Scientist: The target is a LicD/FKTN/FKRP nucleotidyltransferase domain-containing protein from Hexacorallia: MRIRKKTVIAVLGLCIATYIYVHLNYMSFSNYMDPPWNRVQRCSNSNQELRQLVDLASEVHRVLTKLNIDHWLMYGSIFGAMRMEGPLPWDNDVDIGFCGDCSRFDSFGTIENFLTPFKEAGLIVTNKWTQSGTIVFSRPNQTLTVDLFAFYEHNGWKKRRGLESWLFFVNYNYHHTFPSWVVKPPLPQTKFGHSSISVPKGEFEILKHLYKDNWWKEMRPRGC

The starting nanobody, numbered sequentially along its chain, is: QVQLQESGGGLVQAGGSLRLSCAASGNTFDLYLMGWYRQAPGKEREFVAAITSRGSTDYADSVKGRFTISRDNAKNTVYLQMNSLKPEDTAVYYCASLSFDYWGQGTQVTVSS

Modelled complex:
Amino acid sequence: MRIRKKTVIAVLGLCIATYIYVHLNYMSFSNYMDPPWNRVQRCSNSNQELRQLVDLASEVHRVLTKLNIDHWLMYGSIFGAMRMEGPLPWDNDVDIGFCGDCSRFDSFGTIENFLTPFKEAGLIVTNKWTQSGTIVFSRPNQTLTVDLFAFYEHNGWKKRRGLESWLFFVNYNYHHTFPSWVVKPPLPQTKFGHSSISVPKGEFEILKHLYKDNWWKEMRPRGC
Amino acid sequence: QVQLQESGGGLVQAGGSLRLSCAASGNTFDLYLMGWYRQAPGKEREFVAAITSRGSTDYADSVKGRFTISRDNAKNTVYLQMNSLKPEDTAVYYCASLSFDYWGQGTQVTVSS
Repeated sequence: MRIRKKTVIAVLGLCIATYIYVHLNYMSFSNYMDPPWNRVQRCSNSNQELRQLVDLASEVHRVLTKLNIDHWLMYGSIFGAMRMEGPLPWDNDVDIGFCGDCSRFDSFGTIENFLTPFKEAGLIVTNKWTQSGTIVFSRPNQTLTVDLFAFYEHNGWKKRRGLESWLFFVNYNYHHTFPSWVVKPPLPQTKFGHSSISVPKGEFEILKHLYKDNWWKEMRPRGC
Repeated sequence: QVQLQESGGGLVQAGGSLRLSCAASGNTFDLYLMGWYRQAPGKEREFVAAITSRGSTDYADSVKGRFTISRDNAKNTVYLQMNSLKPEDTAVYYCASLSFDYWGQGTQVTVSS
């Protein structure tokens, strides 16, 4: 089968245009625009849904603690802990960061070995490890999830890895990096709904890096 | 509903001190993260200081070392101790609940040279 030079050029041109479009839209959101994650499907989850979310986050916290894996609330969940002592009413998930290059994590050898205790605890596991160093936990008949993100040390900074961070390195370097000291153990515990979970010792400092010029503003979704 | 009322503003000479208070009344259940903002004439409102229910604090770079935020949870009151005041600190100072969109009416601070 013979492929025309014009067809190859058109496909390459579309791929480049798509990459630029996606990359620029990430940059647009990183310039203090209202990002897509602030446009949630609803202004408030039910009390039952939020309780189930806290229960799920607590179970992930329990398993990580039993495995001796250092971890902390991450991203928007830090705002929830700080502003509400629980998830924000519109949160679709709870985000947890952990150390991806610690010897304890390395001792599992494979991501599947690491995930086994979570599956034995009855959690549904969605593996996004190759794409973004991310694991999503859920339970049957529940829509809200707990997301687990690996962070890696580089010259005093915590960074993400995976195909997504490689492809969108400008956005990831801008919005997903922070000084390592803010999550250096021992980590403080905070009330989080009816439970307790680890948080960064530098809560304000980490938010200043993740949400540079709008960390101090009200973060309520539009129309709420 | 929560009402926030600032007090303690006024005129002070450069190098002087003032202590602002922010009294909260009404349903104060959700006042976990509190803060101070200020707005000078012709400028946008800017962050000054914040304090969590656990007592963790943060400050704008322009006020670090000179201003101290504190809170008394038994009195539902947040304080801003302002020392070594400069003319550029002249502004209307607002107390806010950063947990929700509750704002005080503001108190004027004027620092003369």

All structures and effects on binding here are computed, not measured.

What does A50Y, in the binder's CDR2, do?

Colleague: It ranks far worse than the starting design. The binder's A50 rests against the target's F204, and with tyrosine there the complex cannot be modelled reliably. Probably a space that suits a methyl group has no room for an aromatic ring.

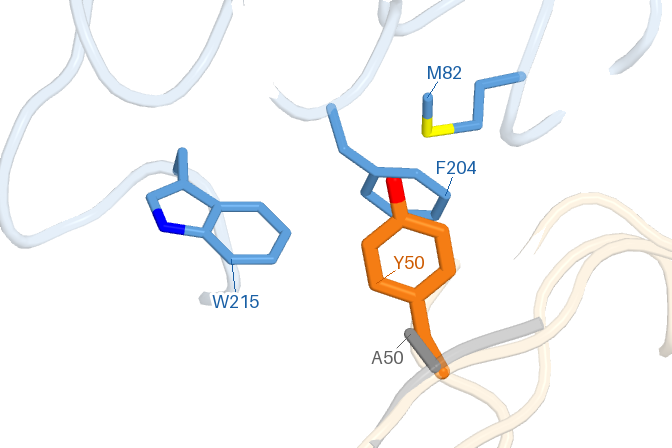
A50Y laid onto the earlier pose, with the old side chain gray, the new one orange, and target residues M82, F204 and W215 blue. The close-ups each come from a single predicted structure, whose polar contacts are dashed; the description keeps to bonds found in a majority of the models.

Scientist: What about S56M and D58V in CDR2, together with S99W in CDR3?

Colleague: Predicted affinity decreases sharply. Originally, the binder's S56 grazes target F204, while its D58 lies against that ring and forms a salt bridge with target K208. Binder S99 touches target R83 and hydrogen bonds to its backbone. The variant has no dependable pose. Valine gives up the charge and tryptophan the hydroxyl, so lost polar contacts may contribute, but no single substitution can be blamed.

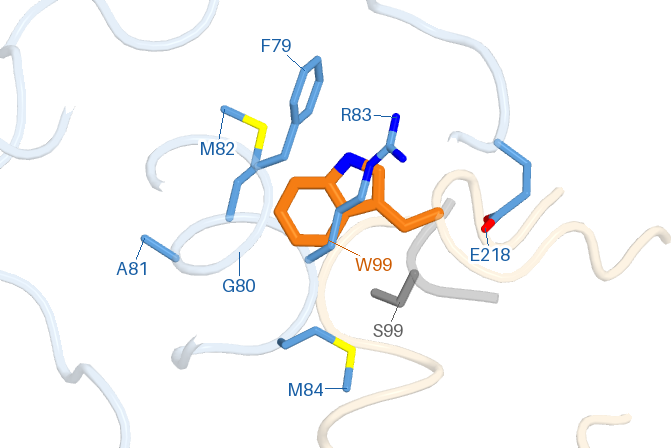
S99W laid onto the earlier pose, near target residues F79, M82, R83, M84 and E218.

Scientist: How does L33I fare in CDR1?

Colleague: It is expected to hurt badly. The binder's L33 nestles against target M82, R83 and F204, whereas the isoleucine variant finds no convincing placement. These side chains match in size and are both hydrophobic, which suggests that the starting pose is sensitive to shape here.

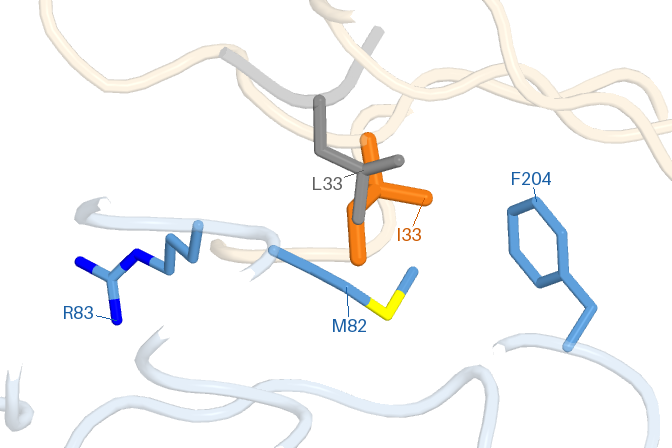
L33I beside target residues M82, R83 and F204.

Scientist: Suppose the binder takes R54Y in CDR2, plus S99R and F100Y in CDR3.

Colleague: That combination is predicted to destabilize the complex severely, leaving no trustworthy pose. It removes the charge that pairs binder R54 with target E203, replaces the serine bonded to target R83, and adds a hydroxyl to the ring touching target M84. An arginine beside target R83 might also be repelled, though the trial cannot separate these effects.

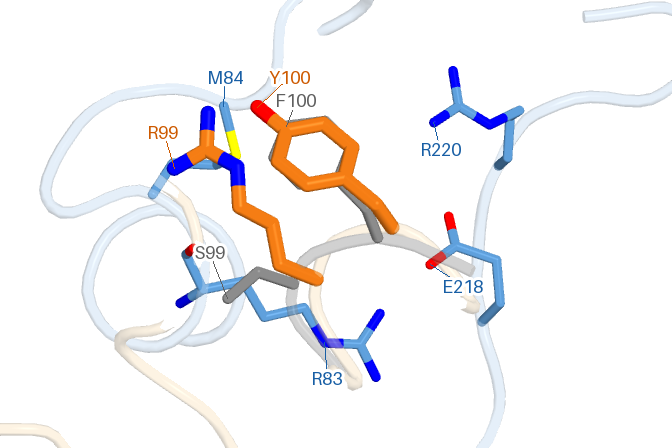
S99R and F100Y laid onto the earlier pose, with target residues R83, M84, E218 and R220.

Scientist: And S56G alone, in CDR2?

Colleague: It ranks much worse, so the starting design is still the incumbent. The serine only brushes target F204, too little to explain why the model no longer settles on a pose. Glycine may loosen the loop, but that is conjecture.

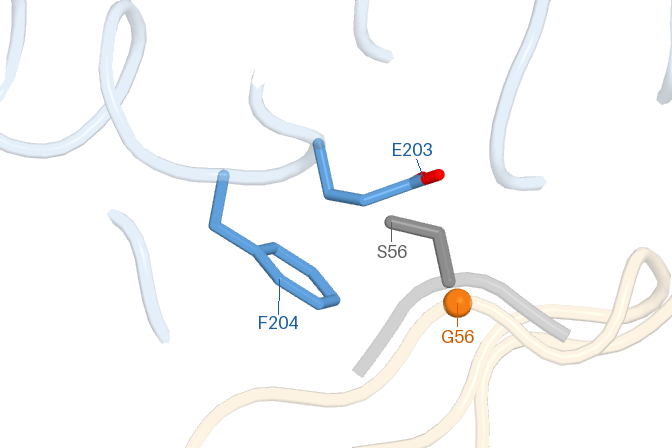
S56G near target residues E203 and F204.

Scientist: What happens with L98F in CDR3?

Colleague: Predicted affinity increases, and L98F is carried forward in the new incumbent. Leucine makes only glancing contact with target R83, W216 and E218, and phenylalanine merely skims R83. The contacts do not account for the gain.

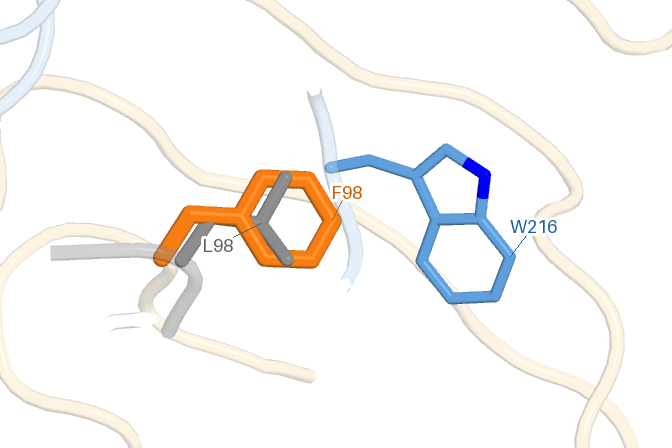
L98F with target residue W216.

Scientist: On that background, what is the effect of D58N in CDR2?

Colleague: It is expected to reduce affinity, so the aspartate stays. Asparagine still leans on target F204 and also reaches target W215, but the salt bridge to target K208 becomes a hydrogen bond. In this pose, the charge pairing seems to be worth more than the extra packing.

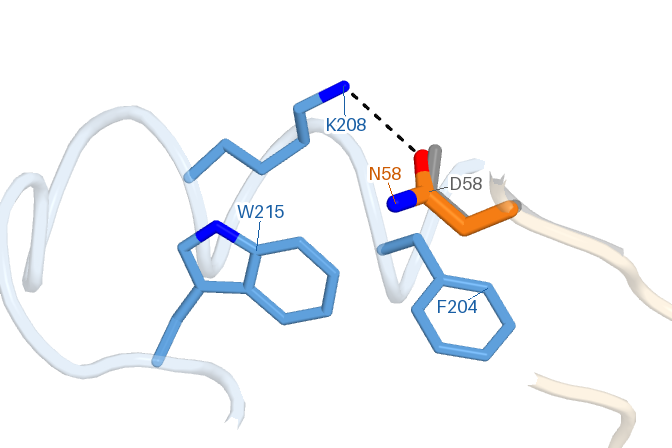
D58N among target residues F204, K208 and W215.

Scientist: How about R54I, in the same loop?

Colleague: That is expected to hurt greatly. Isoleucine cannot reproduce the arginine's salt bridge with target E203, and no reliable binding arrangement emerges. A reasonable inference is that this acidic spot favors a long, positively charged partner over a short hydrocarbon.

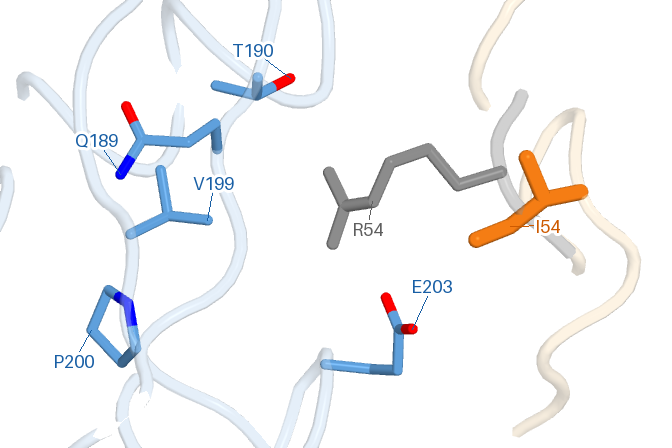
R54I near target residues V199, P200 and E203.

Scientist: What comes of combining S53F in CDR2 with F98I and F100Y in CDR3?

Colleague: The variant ranks far worse than the incumbent. The binder loses the S53 hydroxyl, at a position that hydrogen bonds to target E85, and its ring against target M84 becomes more polar. It also gives up F98, which helps despite only skimming target R83. With the new pose uncertain and the substitutions made together, the cause stays open.

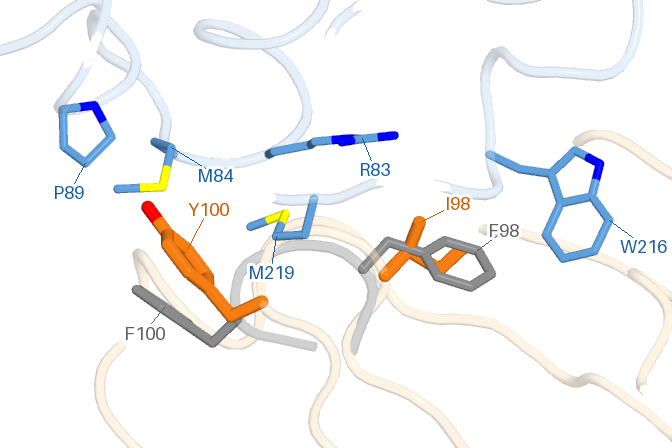
F100Y and F98I laid onto the earlier pose, with target residues R83, M84 and W216.

Scientist: And Y32K and L33T in CDR1, with D58G in CDR2?

Colleague: Together they are expected to enhance affinity, and all three enter the incumbent. The pose shifts. Binder K32 keeps the tyrosine's contacts with target R83 and E85 but lets go of M84. Binder T33 leaves target R83 and F204 while staying against M82, where it adds a backbone-to-backbone hydrogen bond. Its hydroxyl, which leucine and isoleucine lack, also bonds to that target backbone. Binder G58 loses the salt bridge to target K208 and hardly reaches F204.

Elsewhere, binder R54 now meets target P188, binder S56 hydrogen bonds to target E203, and binder F98 settles against target F79. In exchange, binder S99 loses its hydrogen bond to target R83, and binder F100 leaves target M84. The rearranged interface apparently more than repays these losses, although no one substitution can take the credit.

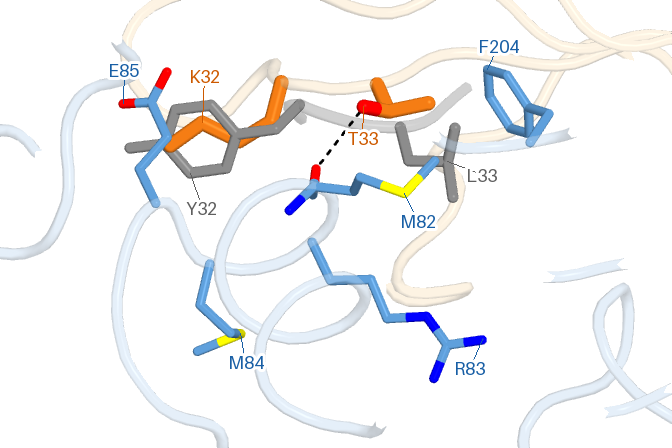
Y32K and L33T with target residues M82, R83, M84, E85 and F204.

Scientist: What does F100E in CDR3 do to this incumbent?

Colleague: Predicted affinity is essentially unchanged, and the phenylalanine is kept. In the shifted pose, that ring lies along target W216, K217 and E218. Glutamate gives up this packing and puts a negative charge near E218. Meanwhile binder K32 trades target R83 for M84, and binder F98 gains packing against target R83. Those adjustments may compensate, or the ring may simply contribute little.

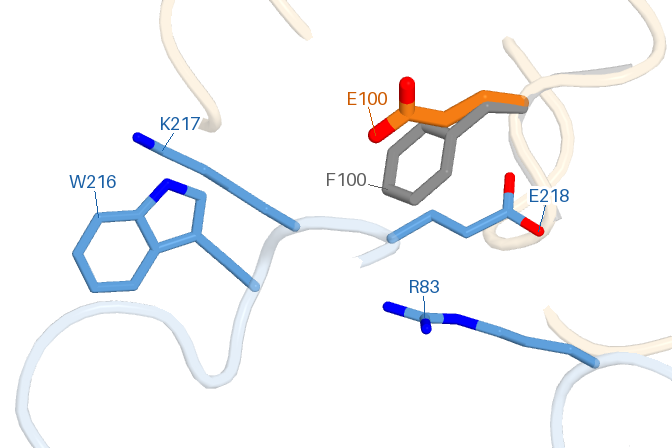
F100E beside target residues R83, W216, K217 and E218.

Scientist: How do I51V and T52F in CDR2 fare alongside F98Y in CDR3?

Colleague: They are predicted to destabilize the complex markedly. Binder F98 sits among target F79, M82, F204 and W216, with its backbone hydrogen bonded to R83. Tyrosine instead lies against target R83 and E218, outside that hydrophobic cluster. Binder position 51 loses its faint contact with target F204, while position 52 spreads from F204 onto target M82 and R83.

Binder S56 gains packing against target E203 and F204, but binder T33 loses its hydrogen bonds to target M82, and binder K32 parts from target E85. Bulk at 52 could be displacing CDR1, or the hydroxyl at 98 could be resisting burial. The trial isolates neither.

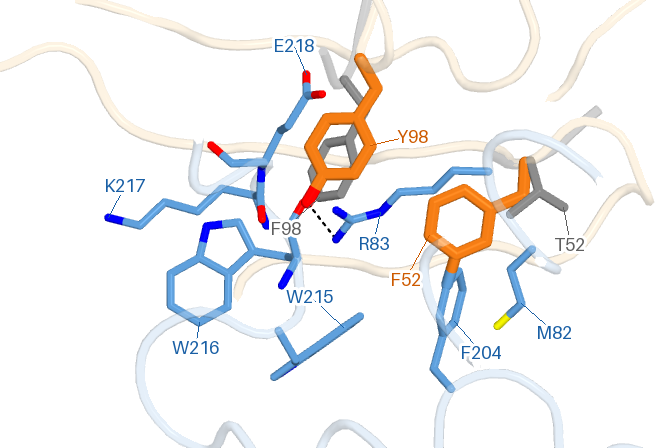
F98Y and T52F, with the old binder laid onto the new pose, near target residues M82, R83, F204, W216 and E218.

Scientist: What about R54Q in CDR2?

Colleague: Predicted affinity decreases steeply. The incumbent's arginine rests on target P188, hydrogen bonds to the backbone of target P200 and forms a salt bridge with target E203. Glutamine just touches E203. The binder's framework Y37 gains a hydrogen bond to the backbone of target W216, but binder S56 loses its bond to E203, and binder T33 loses its packing and backbone-to-backbone bond with target M82. Taken with R54I, this suggests that arginine's charge and reach anchor the pose, and that polarity alone is no substitute.

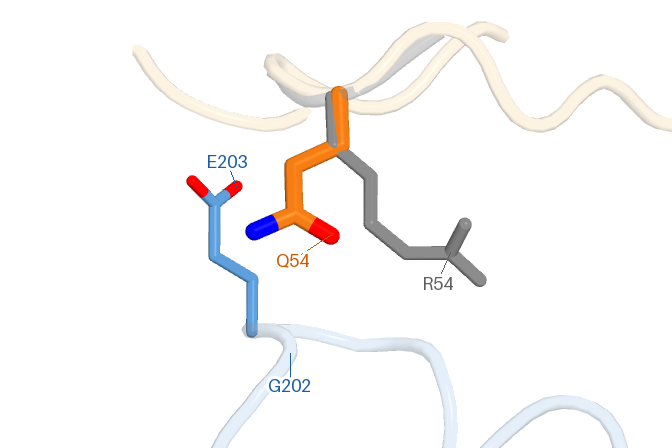
R54Q, with the old binder laid onto the new pose, near target residues G202 and E203.

Scientist: And T57D, further along CDR2?

Colleague: It ranks about level with the incumbent and is not adopted. Threonine and aspartate both only graze target F204, so the added charge appears to find no partner.

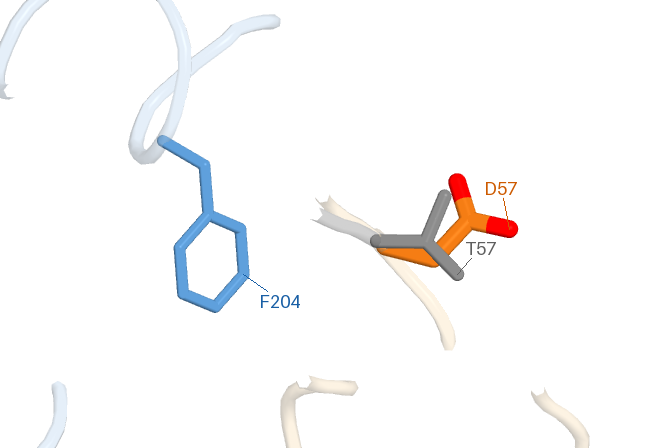
T57D with target residue F204.

Scientist: What does T57A do at that position?

Colleague: It is expected to make little difference, and threonine stays. Alanine keeps the same marginal contact with target F204. Since both a charged and a small nonpolar replacement are tolerated, this side chain probably adds little to the interface.

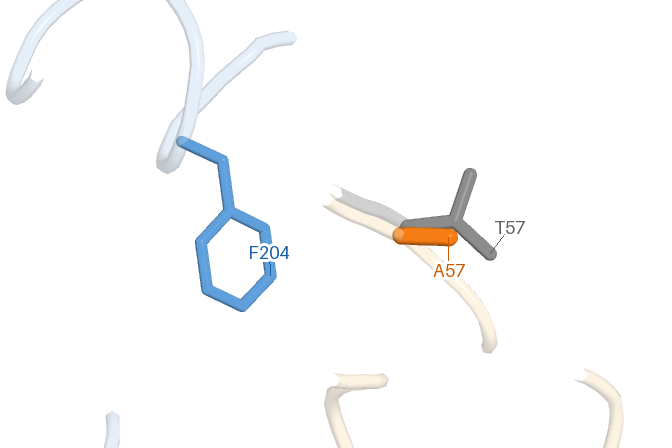
T57A with target residue F204.

Scientist: How does T52A, also in CDR2, turn out?

Colleague: It is expected to reduce affinity substantially. Alanine still touches target F204, as threonine does, and the losses appear elsewhere. Binder K32 leaves target R83, binder T33 loses its backbone-to-backbone bond with target M82, and binder R54 comes off target P188. The threonine may therefore help hold CDR1 and CDR2 in position, through its shape or its hydroxyl.

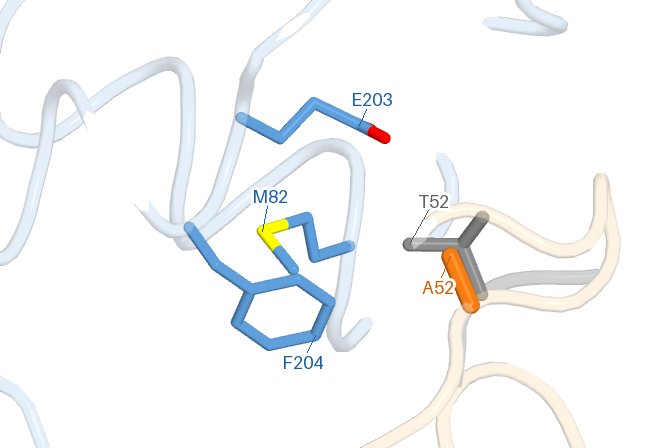
T52A near target residues M82, E203 and F204.

Scientist: Which design is best overall?

Colleague: The one carrying Y32K, L33T, D58G and L98F, which ranks far better than the start and has a confidently predicted interface. Its sequence is: QVQLQESGGGLVQAGGSLRLSCAASGNTFDLKTMGWYRQAPGKEREFVAAITSRGSTGYADSVKGRFTISRDNAKNTVYLQMNSLKPEDTAVYYCASFSFDYWGQGTQVTVSS

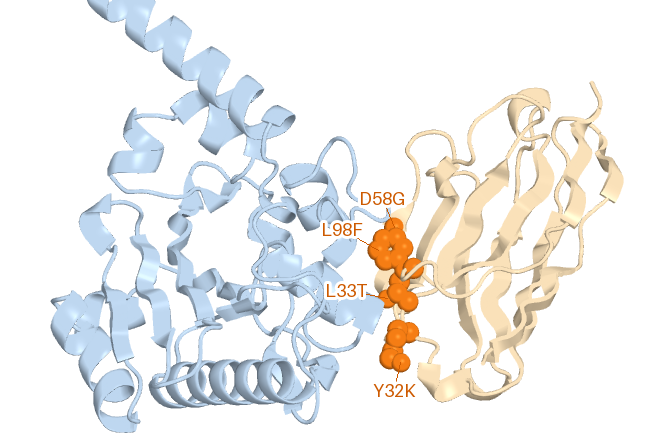
The whole final complex, with the target pale blue, the binder pale orange and the side chains that differ from the start as orange spheres.

Scientist: So what does this target want from a binder?

Colleague: The predictions favor a hydrophobic center with polar anchors around it. At the center, they favor phenylalanine at binder position 98, against target F79, M82, F204 and W216, with a small alanine at 50 and threonine at 52 beside target F204. Around it, they favor arginine at 54 and serine at 56 facing target E203, and threonine at 33 bonding to the backbone of target M82. That threonine is supported only in combination with binder K32 and G58. The framework's F47 also covers target W215 and W216, though no trial tests it.

Binder position 57 looks tolerant, and 100 accepts glutamate without gain. The predictions argue against removing the charge at 54, placing a large ring at 50, trimming 52 to alanine or, at least in the starting pose, using isoleucine at 33 or glycine at 56. Bulky residues at 52, 53 and 99, and tyrosine or isoleucine at 98, are also suspect, but that evidence comes only from combined substitutions.